User: The target is a MaoC-like domain-containing protein from Vibrio ishigakensis.

Target sequence: MFLTPYFVQENNQFHFTRAQASNFAKGIAGDFNPIHDEDNSRFCVPGDLLFAVMLQQEGISRSMEFTFSGMVTEGTELHINHESEENKAVVDENDKVYLACTVRAKTVRMPSLSKK

Starting nanobody, numbered sequentially: EVQLVESGGGLVQPGGSLRLSCAASGRTSNTFFMGWYRQAPGKGRELVAGIFVARGVPGYADSVKGRFTISRDNAKNTLYLQMNSLRPEDTAVYYCAFIKRKDYYGSIIYLGYWGQGTLVTVSS

Model: All structures and binding changes discussed here are computed predictions, not laboratory measurements.

User: What happens to the nanobody with R55H, S107H and Y110D?

Model: The predicted effect is strongly negative. In CDR3, Tyr110 hydrogen-bonds to target Asp48 and lies against target Phe51, Phe66 and Phe68. Aspartate gives up that bond and most of the packing, and probably suits this aromatic pocket poorly. His55 in CDR2 also loses target Gly27 and Ile28, while His107 makes no lasting contact, so the blame may be shared.

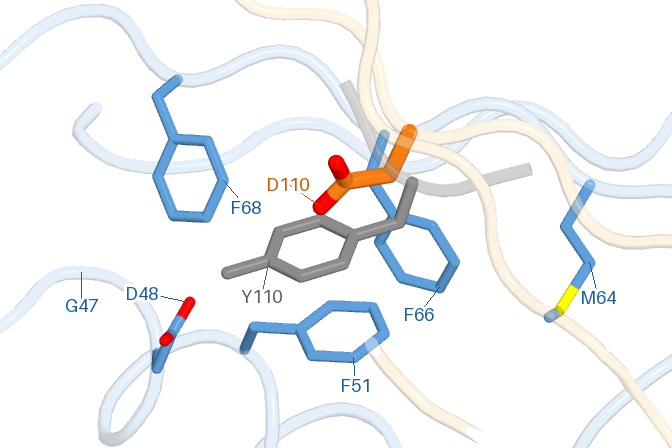
Y110D near target Asp48, Phe51 and Phe66, with the old side chain gray, the new one orange and target residues blue. The close-ups each come from a single predicted structure, whose polar contacts are dashed; some don't hold up in repeat predictions, and the text doesn't count them.

User: What about F52Q with G59S?

Model: This mutant is far less likely to bind, by the model. Phe52 in CDR2 nestles among target Phe2, Leu3, Phe24, Ile28 and Ala52, whereas Gly59 only grazes target Phe2. The mutant cannot be placed reliably, so its contacts are unknown, but polar glutamine is a plausible misfit in that hydrophobic patch.

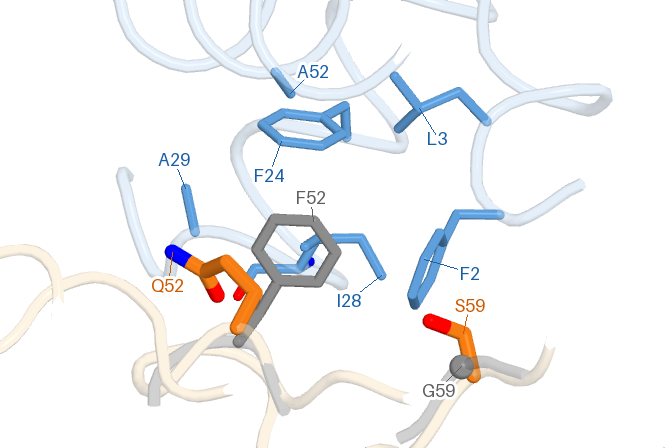
F52Q and G59S laid onto the parent's pose, near target Phe2, Phe24 and Ile28.

User: And A54V with G106I?

Model: The predicted effect is neutral, so the parent stays. Val54 in CDR2 meets target Ala29 just as alanine does, and Ile106 in CDR3 brushes target Phe68 as lightly as glycine. The extra bulk finds no new partner.

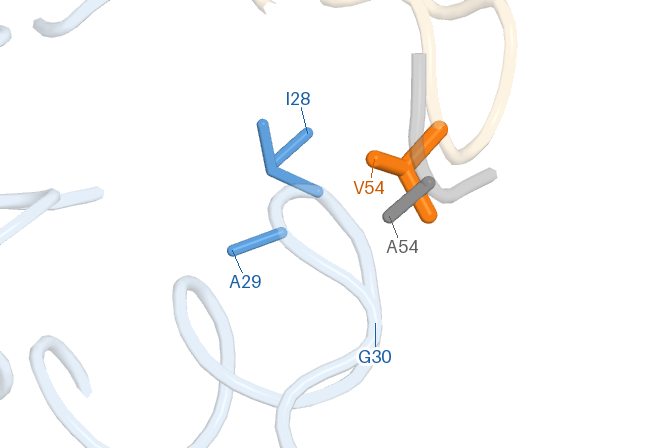
A54V beside target Ile28, Ala29 and Gly30.

User: How do G59F and K102F fare?

Model: The mutant outperforms the parent in silico and replaces it. Phe59 puts a ring against target Phe2 and Ile28, where glycine offers almost nothing. Position 102 in CDR3 has no stable contact with either side chain. Added hydrophobic packing at 59 is the likelier explanation, though the swaps are not separated.

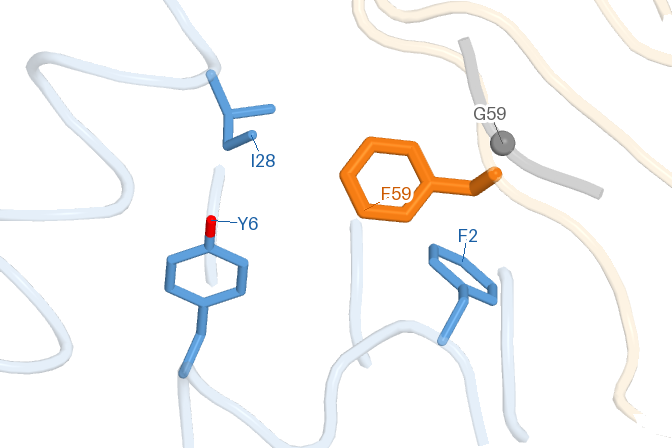
G59F with target Phe2, Tyr6 and Ile28.

User: What do V57T, P58T and G112L do?

Model: The predicted effect is positive, making this the new parent. In CDR3, Gly112's backbone bond to target Met64 gives way to Leu112 resting on target Ile60 and Ser61, with a backbone hydrogen bond to target Ser63. In CDR2, Thr57 keeps valine's contact with target Ile28, and position 58 stays uninvolved. The pose shifts, and binder Ser107 gains hydrogen bonds to target Glu65 and Thr67, so leucine cannot take sole credit.

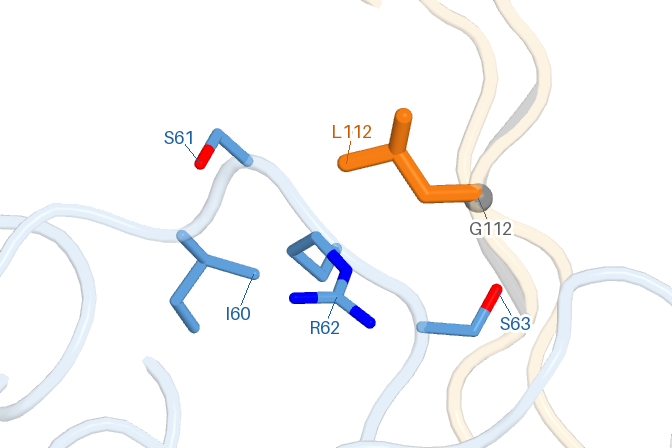
G112L near target Ile60, Ser61 and Ser63, with the old binder laid onto the new pose.

User: Next, N30S, F33L and Y105P?

Model: This mutant is more likely to bind, by the model, and becomes the parent. The swapped side chains do not explain why. In CDR1, position 30 remains out of contact and Leu33 touches target Leu55 less than phenylalanine does. In CDR3, Pro105 loses tyrosine's contact with target Lys116. However, binder Gly106 gains a backbone hydrogen bond with target Phe68, perhaps because proline shapes the loop to meet that strand.

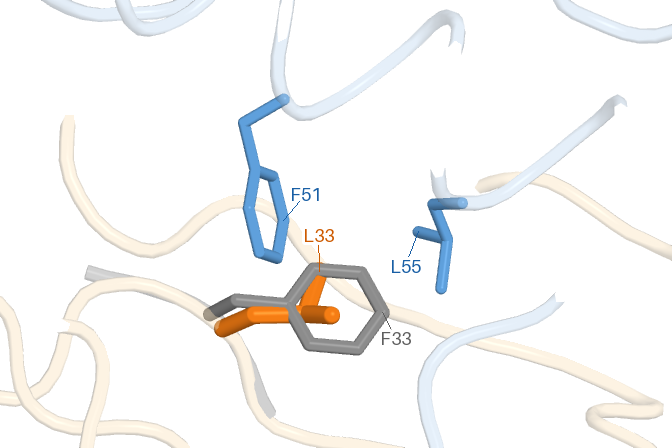
F33L beside target Phe51 and Leu55.

User: What comes of S107K with L112W?

Model: It performs on a par with the parent in silico and is not kept. Lys107 turns serine's light touch into a salt bridge with target Glu65. Trp112 retains leucine's contacts and also reaches target Phe51, Ile60 and Arg62. Binder Ile99 loses target Phi51's ring, though, so some packing may simply be exchanged.

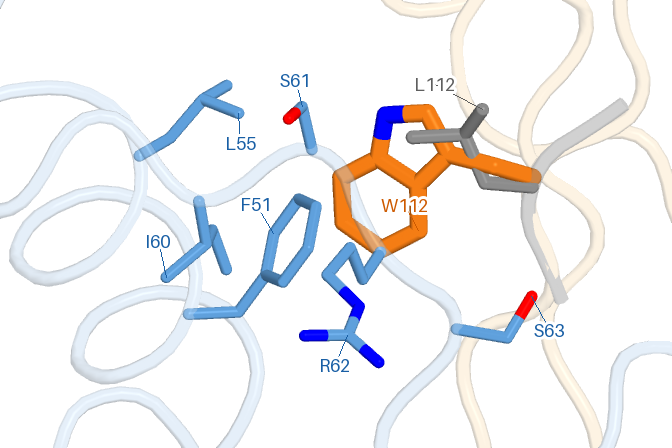
L112W among target Phe51, Ile60, Ser61 and Ser63.

User: And Y104G with G106P?

Model: The predicted effect is negligible, and the parent stands. In CDR3, Gly104 gives up tyrosine's contact with target Arg109, while Pro106 preserves the backbone bond to target Phe68. Binder Ser107 regains its bonds to target Glu65 and Thr67. Tyr104 looks dispensable, at least in this combination.

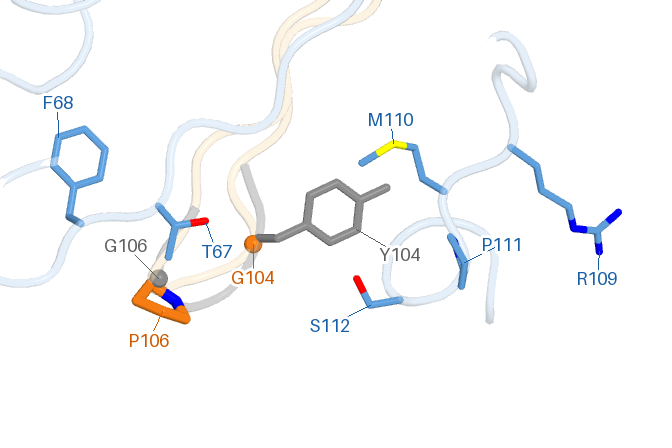
G106P and Y104G near target Thr67, Phe68 and Arg109.

User: How about R101V, G106H and L112A?

Model: The mutant underperforms badly in silico. Arg101 in CDR3 forms a salt bridge with target Asp48, which uncharged valine cannot replace. His106 loses the backbone bond to target Phe68, and Ala112 trades target Ser61 and Ser63 for Ile60 and Arg62 as the pose moves. Any of these could contribute.

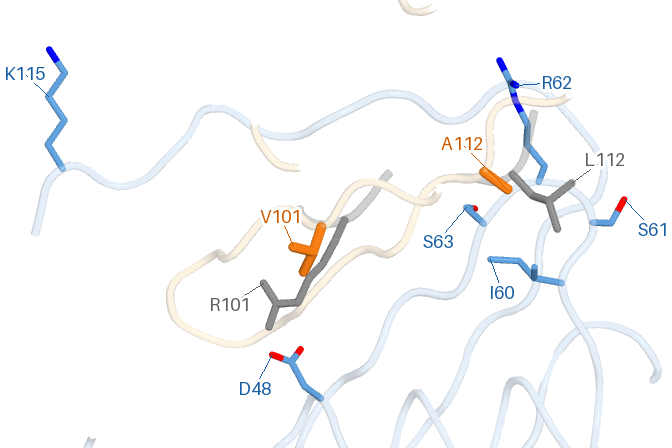
L112A and R101V with target Asp48, Ile60, Ser61 and Arg62.

User: What if T57V, F59G and L112G restore those starting residues?

Model: Binding becomes far less likely, by the model. Val57 still meets target Ile28, but Gly59 surrenders the ring's packing against target Phe2 and Leu55. Gly112 has only a backbone bond to target Arg62, and the pose shifts. This supports the idea that the side chains at 59 and 112 fill useful space, without showing which matters more.

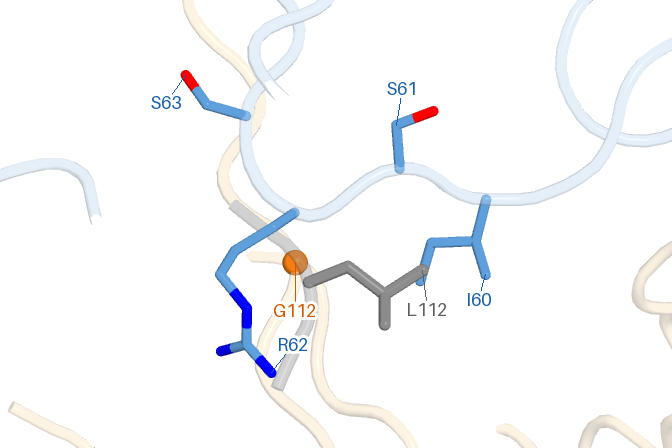
L112G beside target Ile60, Ser61, Arg62 and Ser63.

User: What follows from F32M, F102I and D103H?

Model: A large negative effect is predicted. Met32 in CDR1 touches target Asp48 and Phe51 as phenylalanine does, and positions 102 and 103 have no stable contact before or after. The local contacts leave the drop unexplained. Elsewhere, binder Gly106 loses its bond to target Phe68, and framework Tyr37 its bond to the backbone of target Ile60, hinting at disturbed seating.

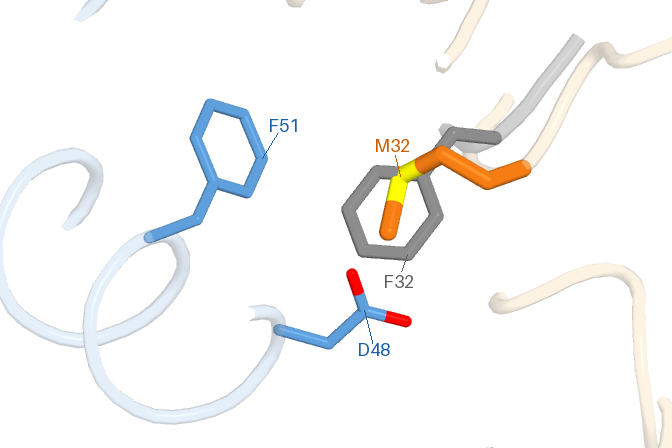
F32M against target Asp48 and Phe51.

User: What about D103Y, I109E and Y110N?

Model: This mutant falls far short of the parent in silico. Asn110 loses tyrosine's hydrogen bond to target Asp48, its packing with target Phe51 and Phe66, and its backbone bond to target Met64. Glu109 abandons isoleucine's contacts with target Glu65 and Arg104, possibly repelled by that glutamate. Tyr103, like aspartate, stays uninvolved. The pose shifts, consistent with CDR3 losing its hold on the strand.

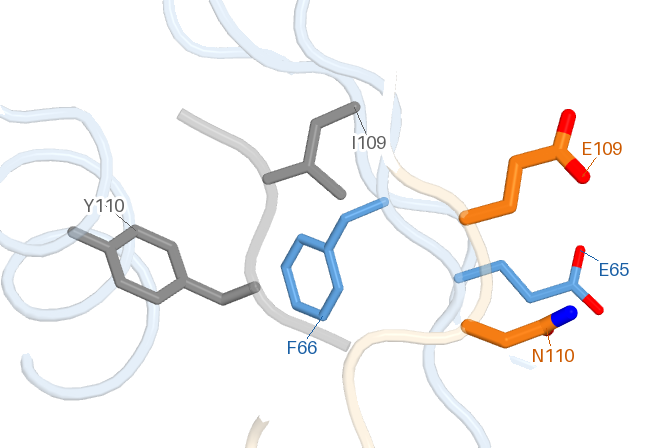
Y110N and I109E near target Glu65 and Phe66, with the old binder laid onto the new pose.

User: And Y104E with Y110V?

Model: The predicted effect is sharply negative. Val110 still contacts target Phe51 and Phe66 and keeps the backbone bond to target Met64, but cannot hydrogen-bond to target Asp48. Glu104 loses target Arg109, and the pose changes. Since the Y104G mutant tolerates losing that same contact, position 110 is the stronger suspect.

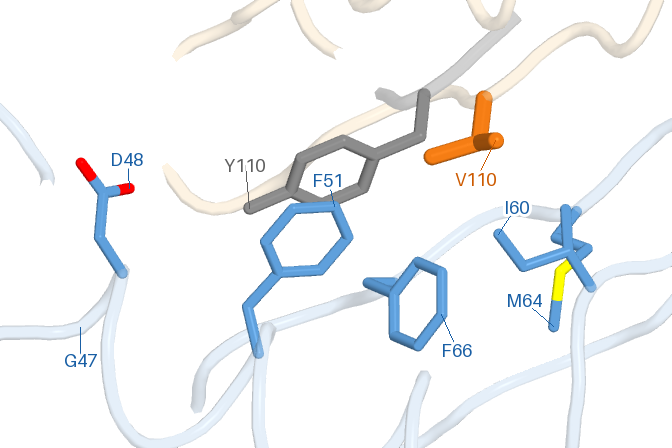
Y110V among target Asp48, Phe51, Met64 and Phe66.

User: How does the mutant with F59D, Y104W and I109W do?

Model: It is less likely to bind, by the model. Trp109 keeps isoleucine's partners and adds a hydrogen bond to target Glu65, while Trp104 only skims target Arg109. Asp59 still touches target Phe2 and bonds to the backbone of target Leu3, but loses target Leu55. Binder Phe52 also parts from target Phe2 and Phe24. The new polar bonds apparently cannot make up for the thinner hydrophobic packing.

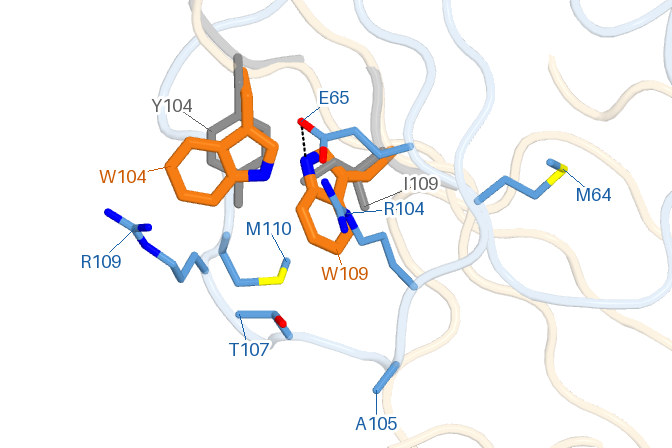
I109W and Y104W near target Glu65, Arg104 and Arg109.

User: What is the result of G106D with Y113W?

Model: The mutant underperforms by a wide margin in silico. Asp106 loses the backbone bond to target Phe68, and position 113 in CDR3 has no lasting contact with either ring. The pose shifts, and binder Ile108 leaves target Gly47. Size alone seems an unlikely cause at 106, given the neutral isoleucine and proline mutants, but a charge there may unsettle the loop.

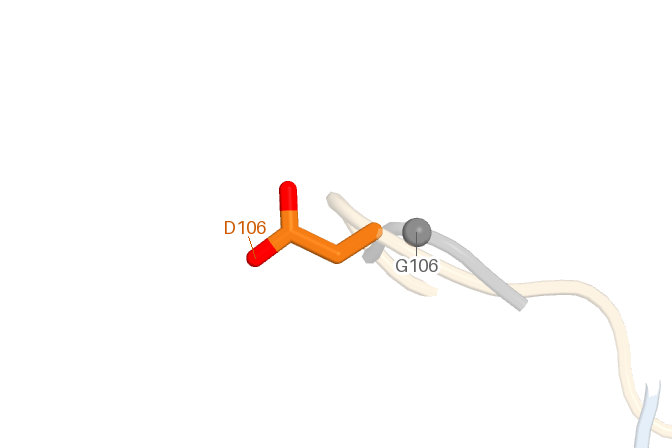
G106D, with no target residue close enough to be drawn.

User: And F32Y with F102L?

Model: Binding is much less likely, by the model. Tyr32 retains the contacts with target Asp48 and Phe51, and Leu102, like phenylalanine, has no stable partner. The pose moves and binder Ile108 loses target Gly47, but no clear cause emerges. Both mutants altering Phe32 also alter Phe102, so either position could be the sensitive one.

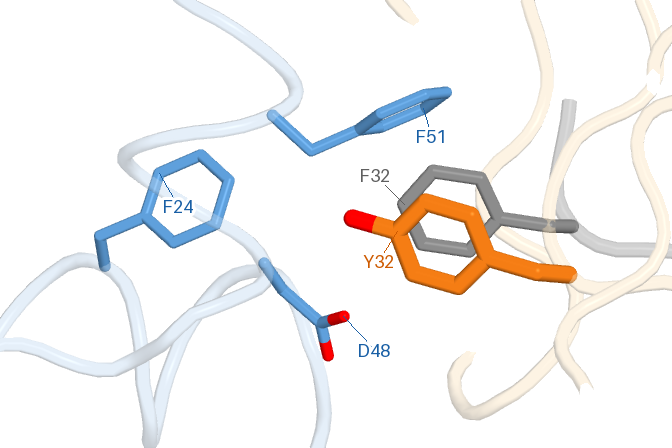
F32Y near target Phe24, Asp48 and Phe51.

User: What do I99V and Y110M do?

Model: Their predicted effect is strongly negative. In CDR3, the shorter Val99 loses target Phe51 and just brushes target Ile60. Met110 contacts target Phe51, Leu55 and Phe66 and keeps the backbone bond to target Met64, yet lacks the bond to target Asp48, and the pose shifts. As with valine at 110, hydrophobic contact alone seems insufficient, although Val99 may add to the loss.

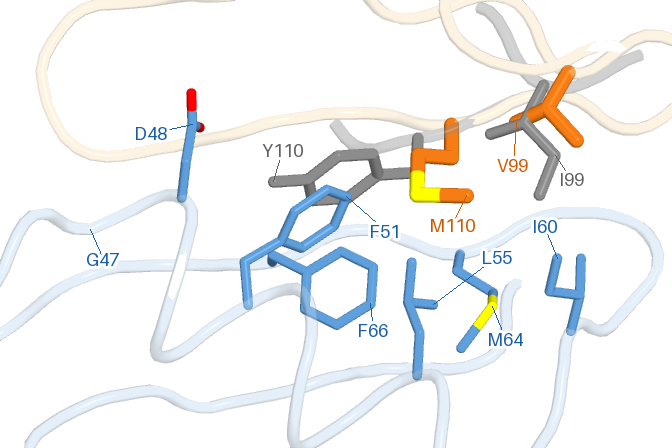
Y110M and I99V with target Asp48, Phe51, Ile60 and Phe66.

User: Which design is best overall?

Model: The parent carrying N30S, F33L, V57T, P58T, G59F, K102F, Y105P and G112L. It far outperforms the starting nanobody in silico, and its interface is predicted with confidence.

Its sequence: EVQLVESGGGLVQPGGSLRLSCAASGRTSSTFLMGWYRQAPGKGRELVAGIFVARGTTFYADSVKGRFTISRDNAKNTLYLQMNSLRPEDTAVYYCAFIKRFDYPGSIIYLLYWGQGTLVTVSS

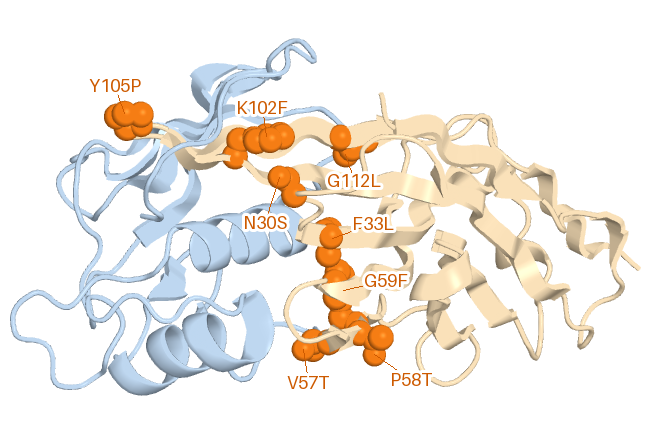
The whole final complex, with the target pale blue, the binder pale orange and side chains that differ from the start as orange spheres.

User: What does this target want from a binder?

Model: The predictions favor hydrophobic cover for target Phe2, Phe24, Ile28 and Leu55, supplied by binder Phe52 and Phe59. Around target Asp48 and Phe51, they favor binder Arg101 for the salt bridge, Phe32 and Ile99 for packing, and Tyr110, which offers both a ring and a hydrogen bond.

They also favor a CDR3 that pairs with the target's strand, through backbone bonds from binder Gly106, Ile108 and Tyr110 to target Phe68, Phe66 and Met64. Position 112 suits a bulky hydrophobic residue, leucine or tryptophan, beside target Ser61.

The predictions disfavor replacing binder Tyr110, putting polar residues at 52 or 59, shrinking 112, placing aspartate or histidine at 106, and changing Phe32 and Phe102 together. Extra contacts alone do not guarantee a predicted gain. Because every mutant combines swaps, each preference for a single position remains an inference.